# Minibinder against Ramlibacter N-acetylmuramoyl-L-alanine amidase: mutation notes

The target was an N-acetylmuramoyl-L-alanine amidase from Ramlibacter, an enzyme of a family that cuts the peptide stems from the sugar chains of bacterial cell walls. The binder was a 63-residue helical minibinder.

Target: MDAPDVINRLQWGARPFKGQPRPLGAVQQIVVHHAGGYGAATRQEGARQVAALQKLHQGPQCNCPDIAYHFLVDSGGHIYQGRPFLGGDTLDDVPEFALGGHILNVDSHKLGICLLGCFDAEGGECCDTPTPEALDALERLLAFLCRHYGVHPADILTHRDFVPTTCPGEKLYRAVSQLRGRMVEHVA

Starting design: GEEEMEKEIKELMKEMHHHTIEENMELIKERFPNGDPSLAEKALLLYFMGDKKAFKEVAKELR

Backbone model:
């Protein structure tokens, strides 16, 4: 199984990681988030949004060393590299990962994937529906990560599984639960 | 009152969904011209971290 195509940090115009990246450790869980804003569908819009998120996270209110996530996925199904890889250039190298910043105080061993968009329940202030392209890209990325990093599909979780938040929004939460269930059945 | 403020913030959030991060920073500054700039940036961060509840709490303080 080959890795899905990933738009790397040079391609989307990443700023440098601030300081030295610390290692994530062995990947034990994969955690899905949403960005909470509009869902970019084109590579140009998605790359712009990822770069703006990095700048916001590196700003004074977060003062984070980098974008919080290891990967991001836009509504067109494009996959972006978040935090830098350690000891490898591409996902096909099965690199180690840097520590994330996507779950307060419990980031060790947790790989973060963020979908661009707001996937809250119908009737909310924003309530995009995850696109088939985004969910297909997410599934391919998850399948590669589970296989090559030894993560059981039951350990595909969401932000709200760890802390009191609505992230990743009800619609994406349900989509991840369905995808996890299919993947668990496949390995049984 | 409180009811009008909550409605106003909900309408702002609906508008914010249609704009980039940069456009939304300007929108927040325009909506709350006397608000603390640090709180405006915090609100923007919370919105784009998907924390709509925390966003609403900070937005009430910007008024």
């Amino acid at each position: 199984m080959d890795a899905p195509d990933v738009i790397n940090r040079l391609q989307w115009g990443a700023r440098p990681f601030k300081g030295q990246p610390r290692p994530l450790g062995a990947v034990q869980q994969i955690v899905v988030h949403h960005a909470g804003g509009y869902g970019a569908a084109t590579r140009q819009e998605g790359a712009r949004q990822v770069a703006a998120l990095q700048k916001l996270h590196q700003g004074p209110q977060c003062n984070c060393p980098d974008i919080a996530y290891h990967f991001l996925v836009d509504s067109g199904g494009h996959i972006y590299q978040g935090r830098p890889f350690l000891g490898g250039d591409t996902l096909d190298d099965v690199p180690e990962f840097a520590l994330g910043g996507h779950i307060l105080n419990v980031d060790s061993h947790k790989l973060g994937i963020c979908l661009l968009g707001c996937f809250d329940a119908e009737g909310g202030e924003c309530c995009d529906t995850p696109t088939p392209e985004a969910l297909d890209a997410l599934e391919r990325l998850l399948a590669f990560l589970c296989r090559h990093y030894g993560v059981h599909p039951a350990d595909i979780l969401t932000h709200r599984d760890f802390v009191p938040t609505t992230c990743p929004g009800e619609k994406l939460y349900r989509a991840v639960s369905q995808l996890r269930g299919r993947m668990v059945e496949h390995v049984a | 009152g409180e009811e009008e403020m909550e409605k106003e913030i909900k309408e702002l959030m609906k508008e914010m969904h249609h704009h980039t991060i940069e456009e939304n920073m300007e929108l927040i500054k325009e909506r709350f011209p006397n608000g603390d700039p640090s709180l405006a940036e915090k609100a923007l961060l919370l919105y784009f971290m998907g924390d709509k509840k925390a966003f609403k709490e900070v937005a009430k303080e910007l008024r």

Structures and binding effects alike were computed by a model; nothing here was measured.

## The site

The binder covered a mixed surface. On the target, A52, L53 and L56 formed a greasy helical patch, G36 and G37 lay beside it, and P60, Q61 and C62 made up a nearby loop. Another loop carried the acidic residue E125, along with C126 and D128.

In the starting design, helix 1 of the binder ran along the E125 loop through K10, M13, K14 and H17. I21 of helix 2 sat on target A52 and L53. Helix 3 supplied E41, K42, L44, L45 and F48, and K56 of helix 4 formed a salt bridge with E125. Each candidate below changed the reference, meaning the best design so far.

## F48Y + E61Q

The F48Y + E61Q variant's affinity for the target was predicted to increase, and it became the reference. In helix 3, F48 had rested on target G37 alone. Y48 kept that contact and added L53 and L56. E61, in helix 4, had no steady target contact before or after its change to glutamine. Elsewhere, H17 gained a hydrogen bond to the backbone of target Y38, while T20 lost its packing on Y38. Tyrosine's ring with a polar hydroxyl probably suited this partly greasy, partly exposed spot, but the two mutations were not tested apart.

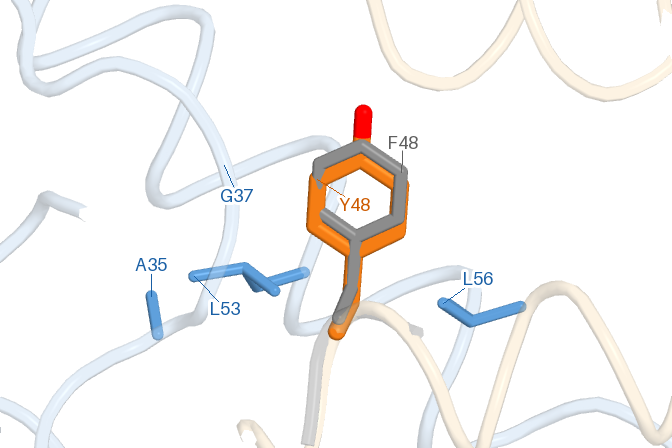
Close-up of F48Y, with the old side chain in gray, the new one in orange and target residues A35, G37, L53 and L56 in blue. Each close-up shows one of several predicted models, with close polar atoms joined by dashes; the description keeps to bonds found in a majority of the models.

## K42L + Y48I

Predicted interface quality for K42L + Y48I against the target: likely far worse than that of the reference. L42 still lay against target Q61, as K42 had. Y48 had covered G37, L53 and L56. I48 touched A35 instead and made a backbone-to-backbone hydrogen bond with G36. E22 picked up a salt bridge with target R48, but H17 lost its contacts with Y38, and K10 its packing on E125. Isoleucine has no aromatic ring, which may explain the lost coverage of the leucines. K42L could also have contributed.

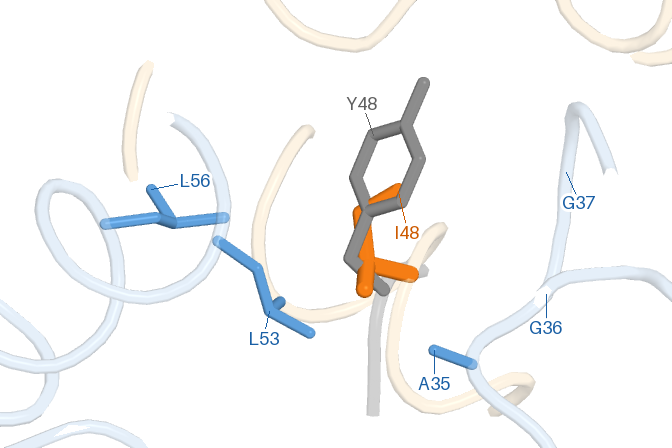
Close-up of Y48I, with target residues A35, G36, G37, L53 and L56.

## E22M + G50Y

Effect on affinity, E22M + G50Y: predicted to be strongly detrimental. E22, in helix 2, had made only marginal contact with target A52, and M22 settled against it more fully. G50 sat in the loop after helix 3, where its backbone hydrogen-bonded to H34 and T166. Y50 replaced those bonds with packing on H34, G36, D120, T166 and C167, plus a hydrogen bond to D120. Meanwhile Y48 lost its contact with L53. The candidate thus gained contacts and still fared badly. A bulky side chain in place of glycine may have disturbed its surroundings, though the contacts alone do not settle it.

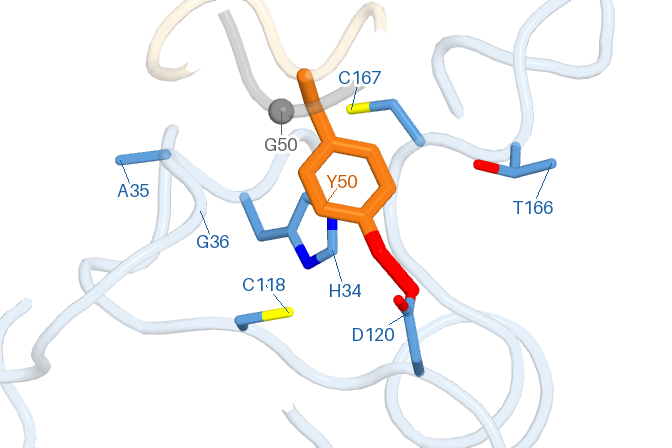
Close-up of G50Y, with target residues H34, A35, G36, C118, D120, T166 and C167.

## Y48H + G50A

Given Y48H + G50A, the variant was expected to fall short of the reference in binding the target, by a plain margin. H48 kept only L56 of the three target residues Y48 had touched, giving up G37 and L53. A50 lost the backbone hydrogen bonds of G50 and was left with slight contact to H34, A35 and G36. D51 also lost its hydrogen bond to T165. Histidine is aromatic but smaller and more polar than tyrosine, so it probably covered the leucines less well. The share owed to G50A is unknown.

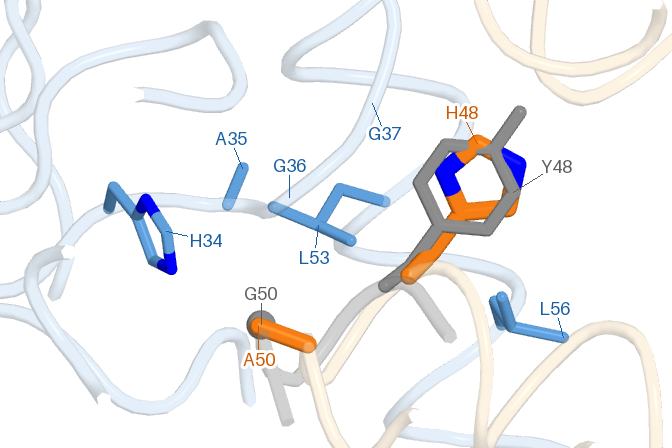
Close-up of Y48H and G50A, with target residues H34, A35, G36, G37, L53 and L56.

## Y48M

Y48M and its consequence for complex formation with the target: a large predicted loss. This candidate changed position 48 alone, so the effect belongs to that residue. The model gave no trustworthy placement of the variant, and the new contacts of M48 cannot be read. Methionine is long and greasy but lacks both the ring and the hydroxyl of tyrosine, which suggests that greasiness alone was not enough beside target G37, L53 and L56.

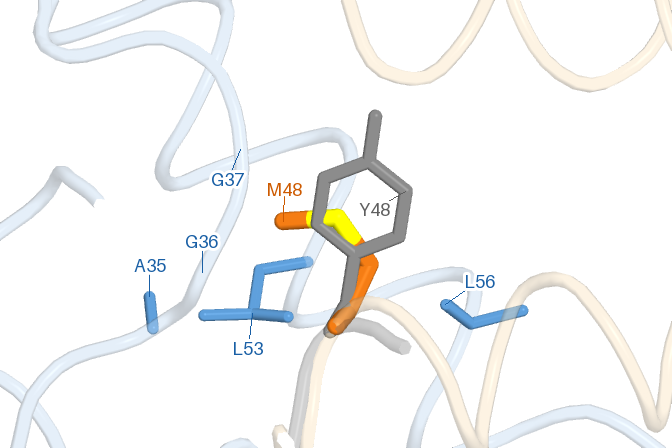
Close-up of Y48M, with target residues A35, G36, G37, L53 and L56.

## L45Q + Y48I

Let's talk about L45Q + Y48I. The pair was predicted to hurt binding to the target badly. In the reference, L45 of helix 3 packed on target L56, Q61 and C62, one stretch along from Y48. Glutamine put a polar side chain where a greasy one had been, while isoleucine took away the ring at 48. Either could plausibly weaken the grip on L56. No reliable pose came out, so their contributions cannot be separated.

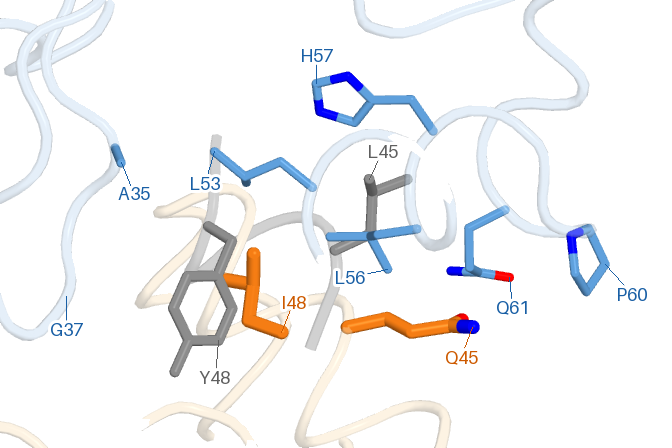
Close-up of L45Q and Y48I, with target residues A35, G37, L53, L56, H57, P60 and Q61.

## Y48V + D51G

The Y48V + D51G variant's affinity for the target was predicted to decrease sharply. Valine is much smaller than tyrosine and has no ring, so it probably could not cover G37, L53 and L56 together. D51, in the loop before helix 4, had hydrogen-bonded to target T165 and T166, and glycine has no side chain with which to do so. The modelled complex was too uncertain to show what replaced these contacts, or which mutation mattered more.

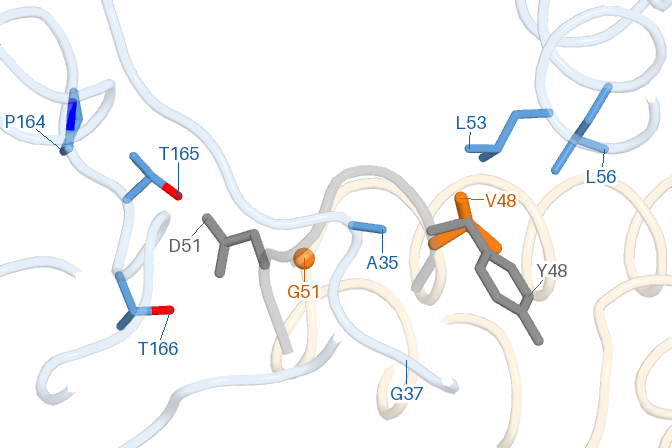
Close-up of Y48V and D51G, with target residues A35, G37, L53, L56, P164, T165 and T166.

## K14L + K42E

Predicted interface quality for K14L + K42E against the target: likely worse than that of the reference. Both new side chains stayed where the old ones had been, L14 against target E125 and E42 against Q61. What disappeared lay elsewhere: the backbone hydrogen bond from G50 to H34, and D51's contacts with T165. K14L removed a positive charge next to an acidic residue, a likely cost, but K42E also altered the binder's charge and the two were not separated.

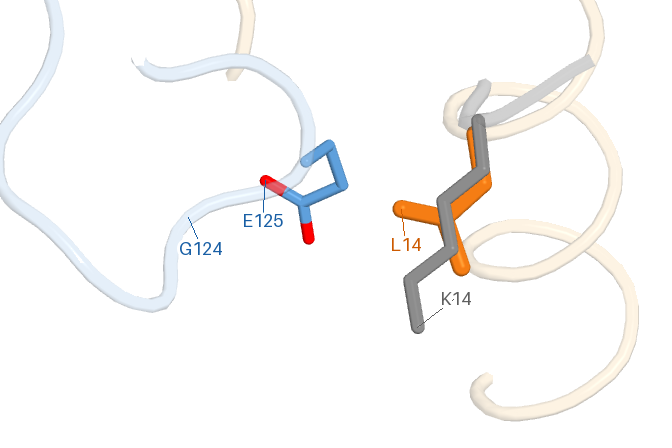
Close-up of K14L, with target residues G124 and E125.

## L44K

Effect on affinity, L44K: predicted to be strongly detrimental. L44, in helix 3, had packed on target L56, and this mutation was tested by itself. Lysine carries a charge that is poorly placed against a leucine, which is the likely reason. The model offered no dependable pose, so where K44 would go is unknown.

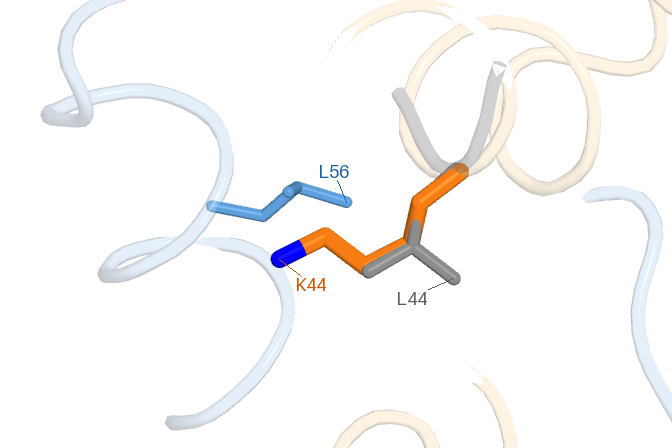
Close-up of L44K, laid onto the earlier design's pose, with target residue L56.

## Y47W

Given Y47W, the variant was expected to fall far short of the reference in binding the target. Y47 had packed on target G36. W47 did the same and added a hydrogen bond to the backbone of G36. The one listed loss was H17's hydrogen bond to the backbone of Y38. These contacts do not explain so large a drop. Tryptophan's greater bulk may have been hard to accommodate, but that is only a guess.

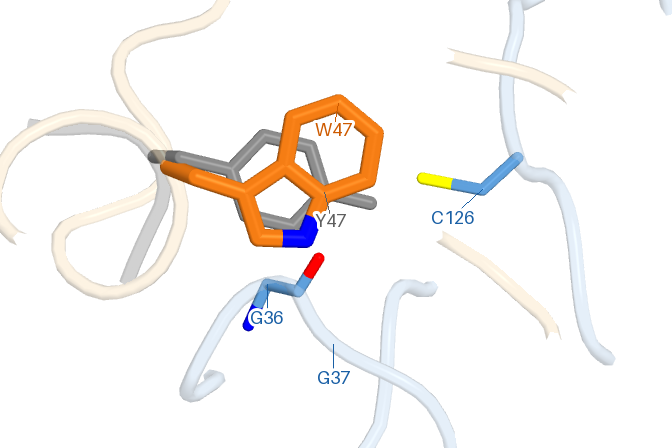
Close-up of Y47W, with target residues G36, G37 and C126.

## H17S

H17S and its consequence for complex formation with the target: a predicted gain, and the candidate became the reference. H17, at the end of helix 1, had packed on target Y38 and C126 and hydrogen-bonded to D128 and to the backbone of Y38. S17 kept C126 and met Y38 through a backbone-to-backbone hydrogen bond. Similar bonds appeared between K14 and E125 and between H19 and Y38, and T20 came to rest on Q49. In exchange, K10's packing on E125, G50's bond to H34 and D51's bond to T165 were lost. The smaller serine may have let the two backbones pair more readily.

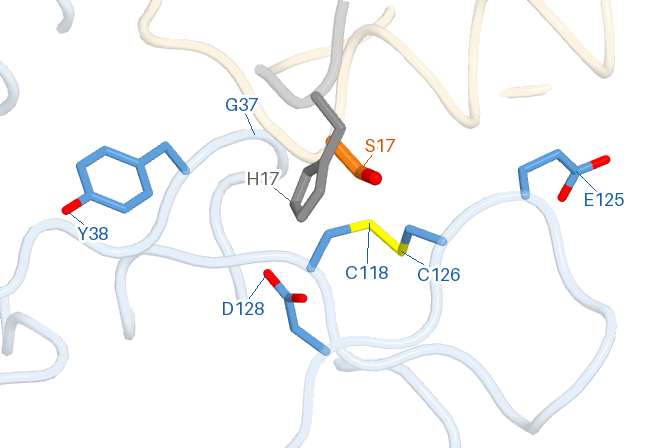
Close-up of H17S, with target residues G37, Y38, C118, E125, C126 and D128.

## H19K

Let's talk about H19K. It was not predicted to change binding to the target noticeably, and the reference stayed in place. H19 met target Y38 through its backbone, and K19 kept that bond. E22 gained a salt bridge with R48, without visible benefit. Since the contact did not involve the side chain, swapping one for another probably mattered little.

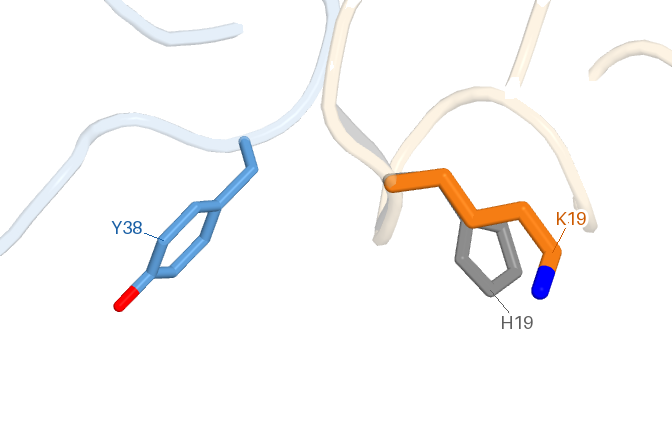
Close-up of H19K, with target residue Y38.

## M16Y + I21F

The M16Y + I21F variant's affinity for the target was predicted to decrease sharply. M16 had only grazed target G37 and Y38, whereas I21 packed on A52 and L53 and its backbone hydrogen-bonded to Q49. Both replacements were larger and aromatic, and the added bulk may not have fitted. The pose was too unreliable to show where they went or which one did the harm.

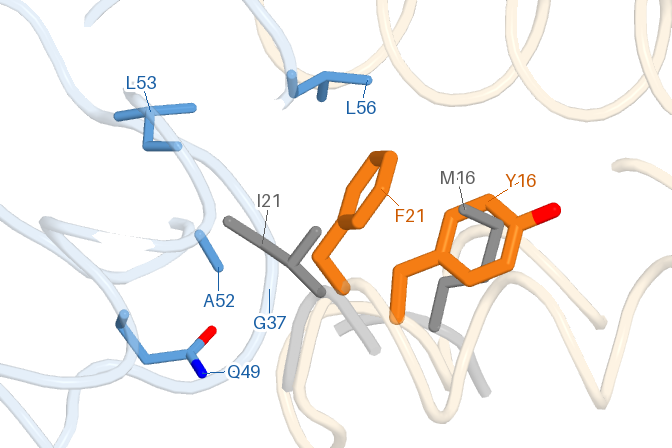
Close-up of M16Y and I21F, laid onto the earlier design's pose, with target residues G37, Q49, A52, L53 and L56.

## K10E

Predicted interface quality for K10E against the target: likely equal to that of the reference, which was kept. K10 had made only slight contact with target G123 and E125. E10 placed a negative charge near the negative E125, normally unfavorable, yet little changed. Probably the contact was too weak for its charge to count.

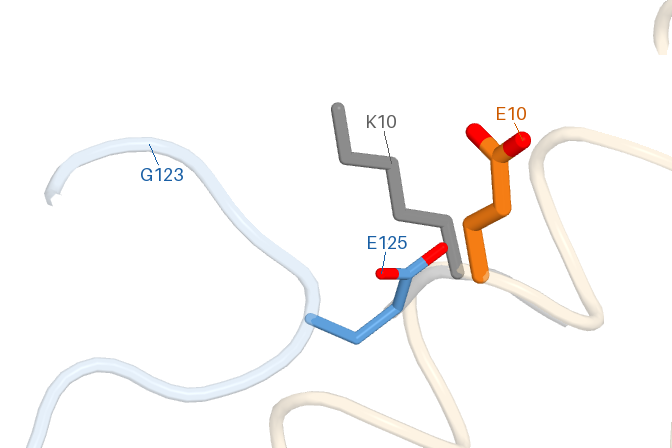
Close-up of K10E, with target residues G123 and E125.

## E41R + L45I

Effect on affinity, E41R + L45I: predicted to be strongly detrimental. E41 had packed on target P60 and Q61, and L45 on L56, Q61 and C62. The first mutation reversed a charge; the second kept a greasy side chain but changed its shape. Without a credible pose, the contacts could not show which was responsible.

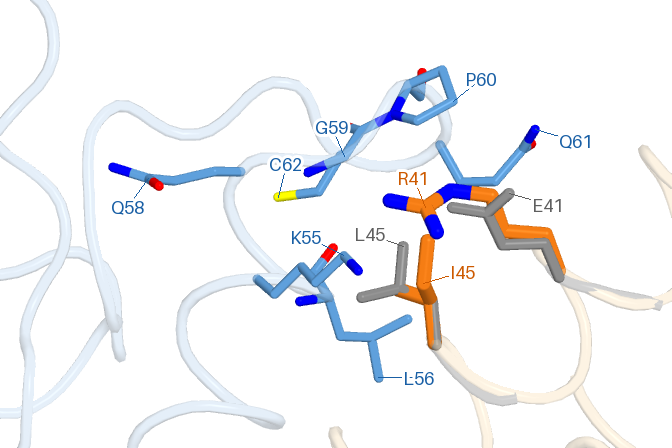
Close-up of E41R and L45I, laid onto the earlier design's pose, with target residues K55, L56, Q58, G59, P60, Q61 and C62.

## Final design

The best design overall was the H17S candidate, which carried F48Y, E61Q and H17S and was predicted to bind better than the starting design.

Final design: GEEEMEKEIKELMKEMSHHTIEENMELIKERFPNGDPSLAEKALLLYYMGDKKAFKEVAKQLR

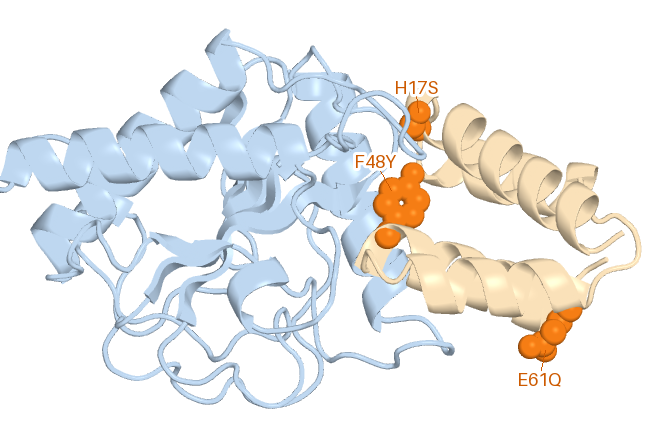
The whole final complex, with the target in pale blue, the binder in pale orange and the side chains that differ from the start as orange spheres.

## What this target wants from a binder

The predictions favored a helix 3 that kept its greasy and aromatic face. Position 48 wanted tyrosine over G36, G37, L53 and L56: methionine failed alone, and isoleucine, valine and histidine failed in company. Position 44 wanted a greasy residue against L56, not a charge. Leucine at 45 and isoleucine at 21 looked worth keeping, though their replacements were only tried in pairs. Tyrosine at 47 was favored over tryptophan.

Along the E125 loop and Y38, the predictions favored a small residue at 17 and backbone pairing by 14, 17 and 19. K52 and K56 formed salt bridges with E125 in the final model, and a lysine at 14 also seemed sensible, though neither 52 nor 56 was varied. Positions 10 and 19 tolerated the one change each received.

Glycine at 50 looked safer than tyrosine or alanine, with the doubt that both came with other mutations. Its bond to H34 was not essential, since H17S lost it and still improved. More contacts did not guarantee a better prediction, as G50Y and Y47W showed.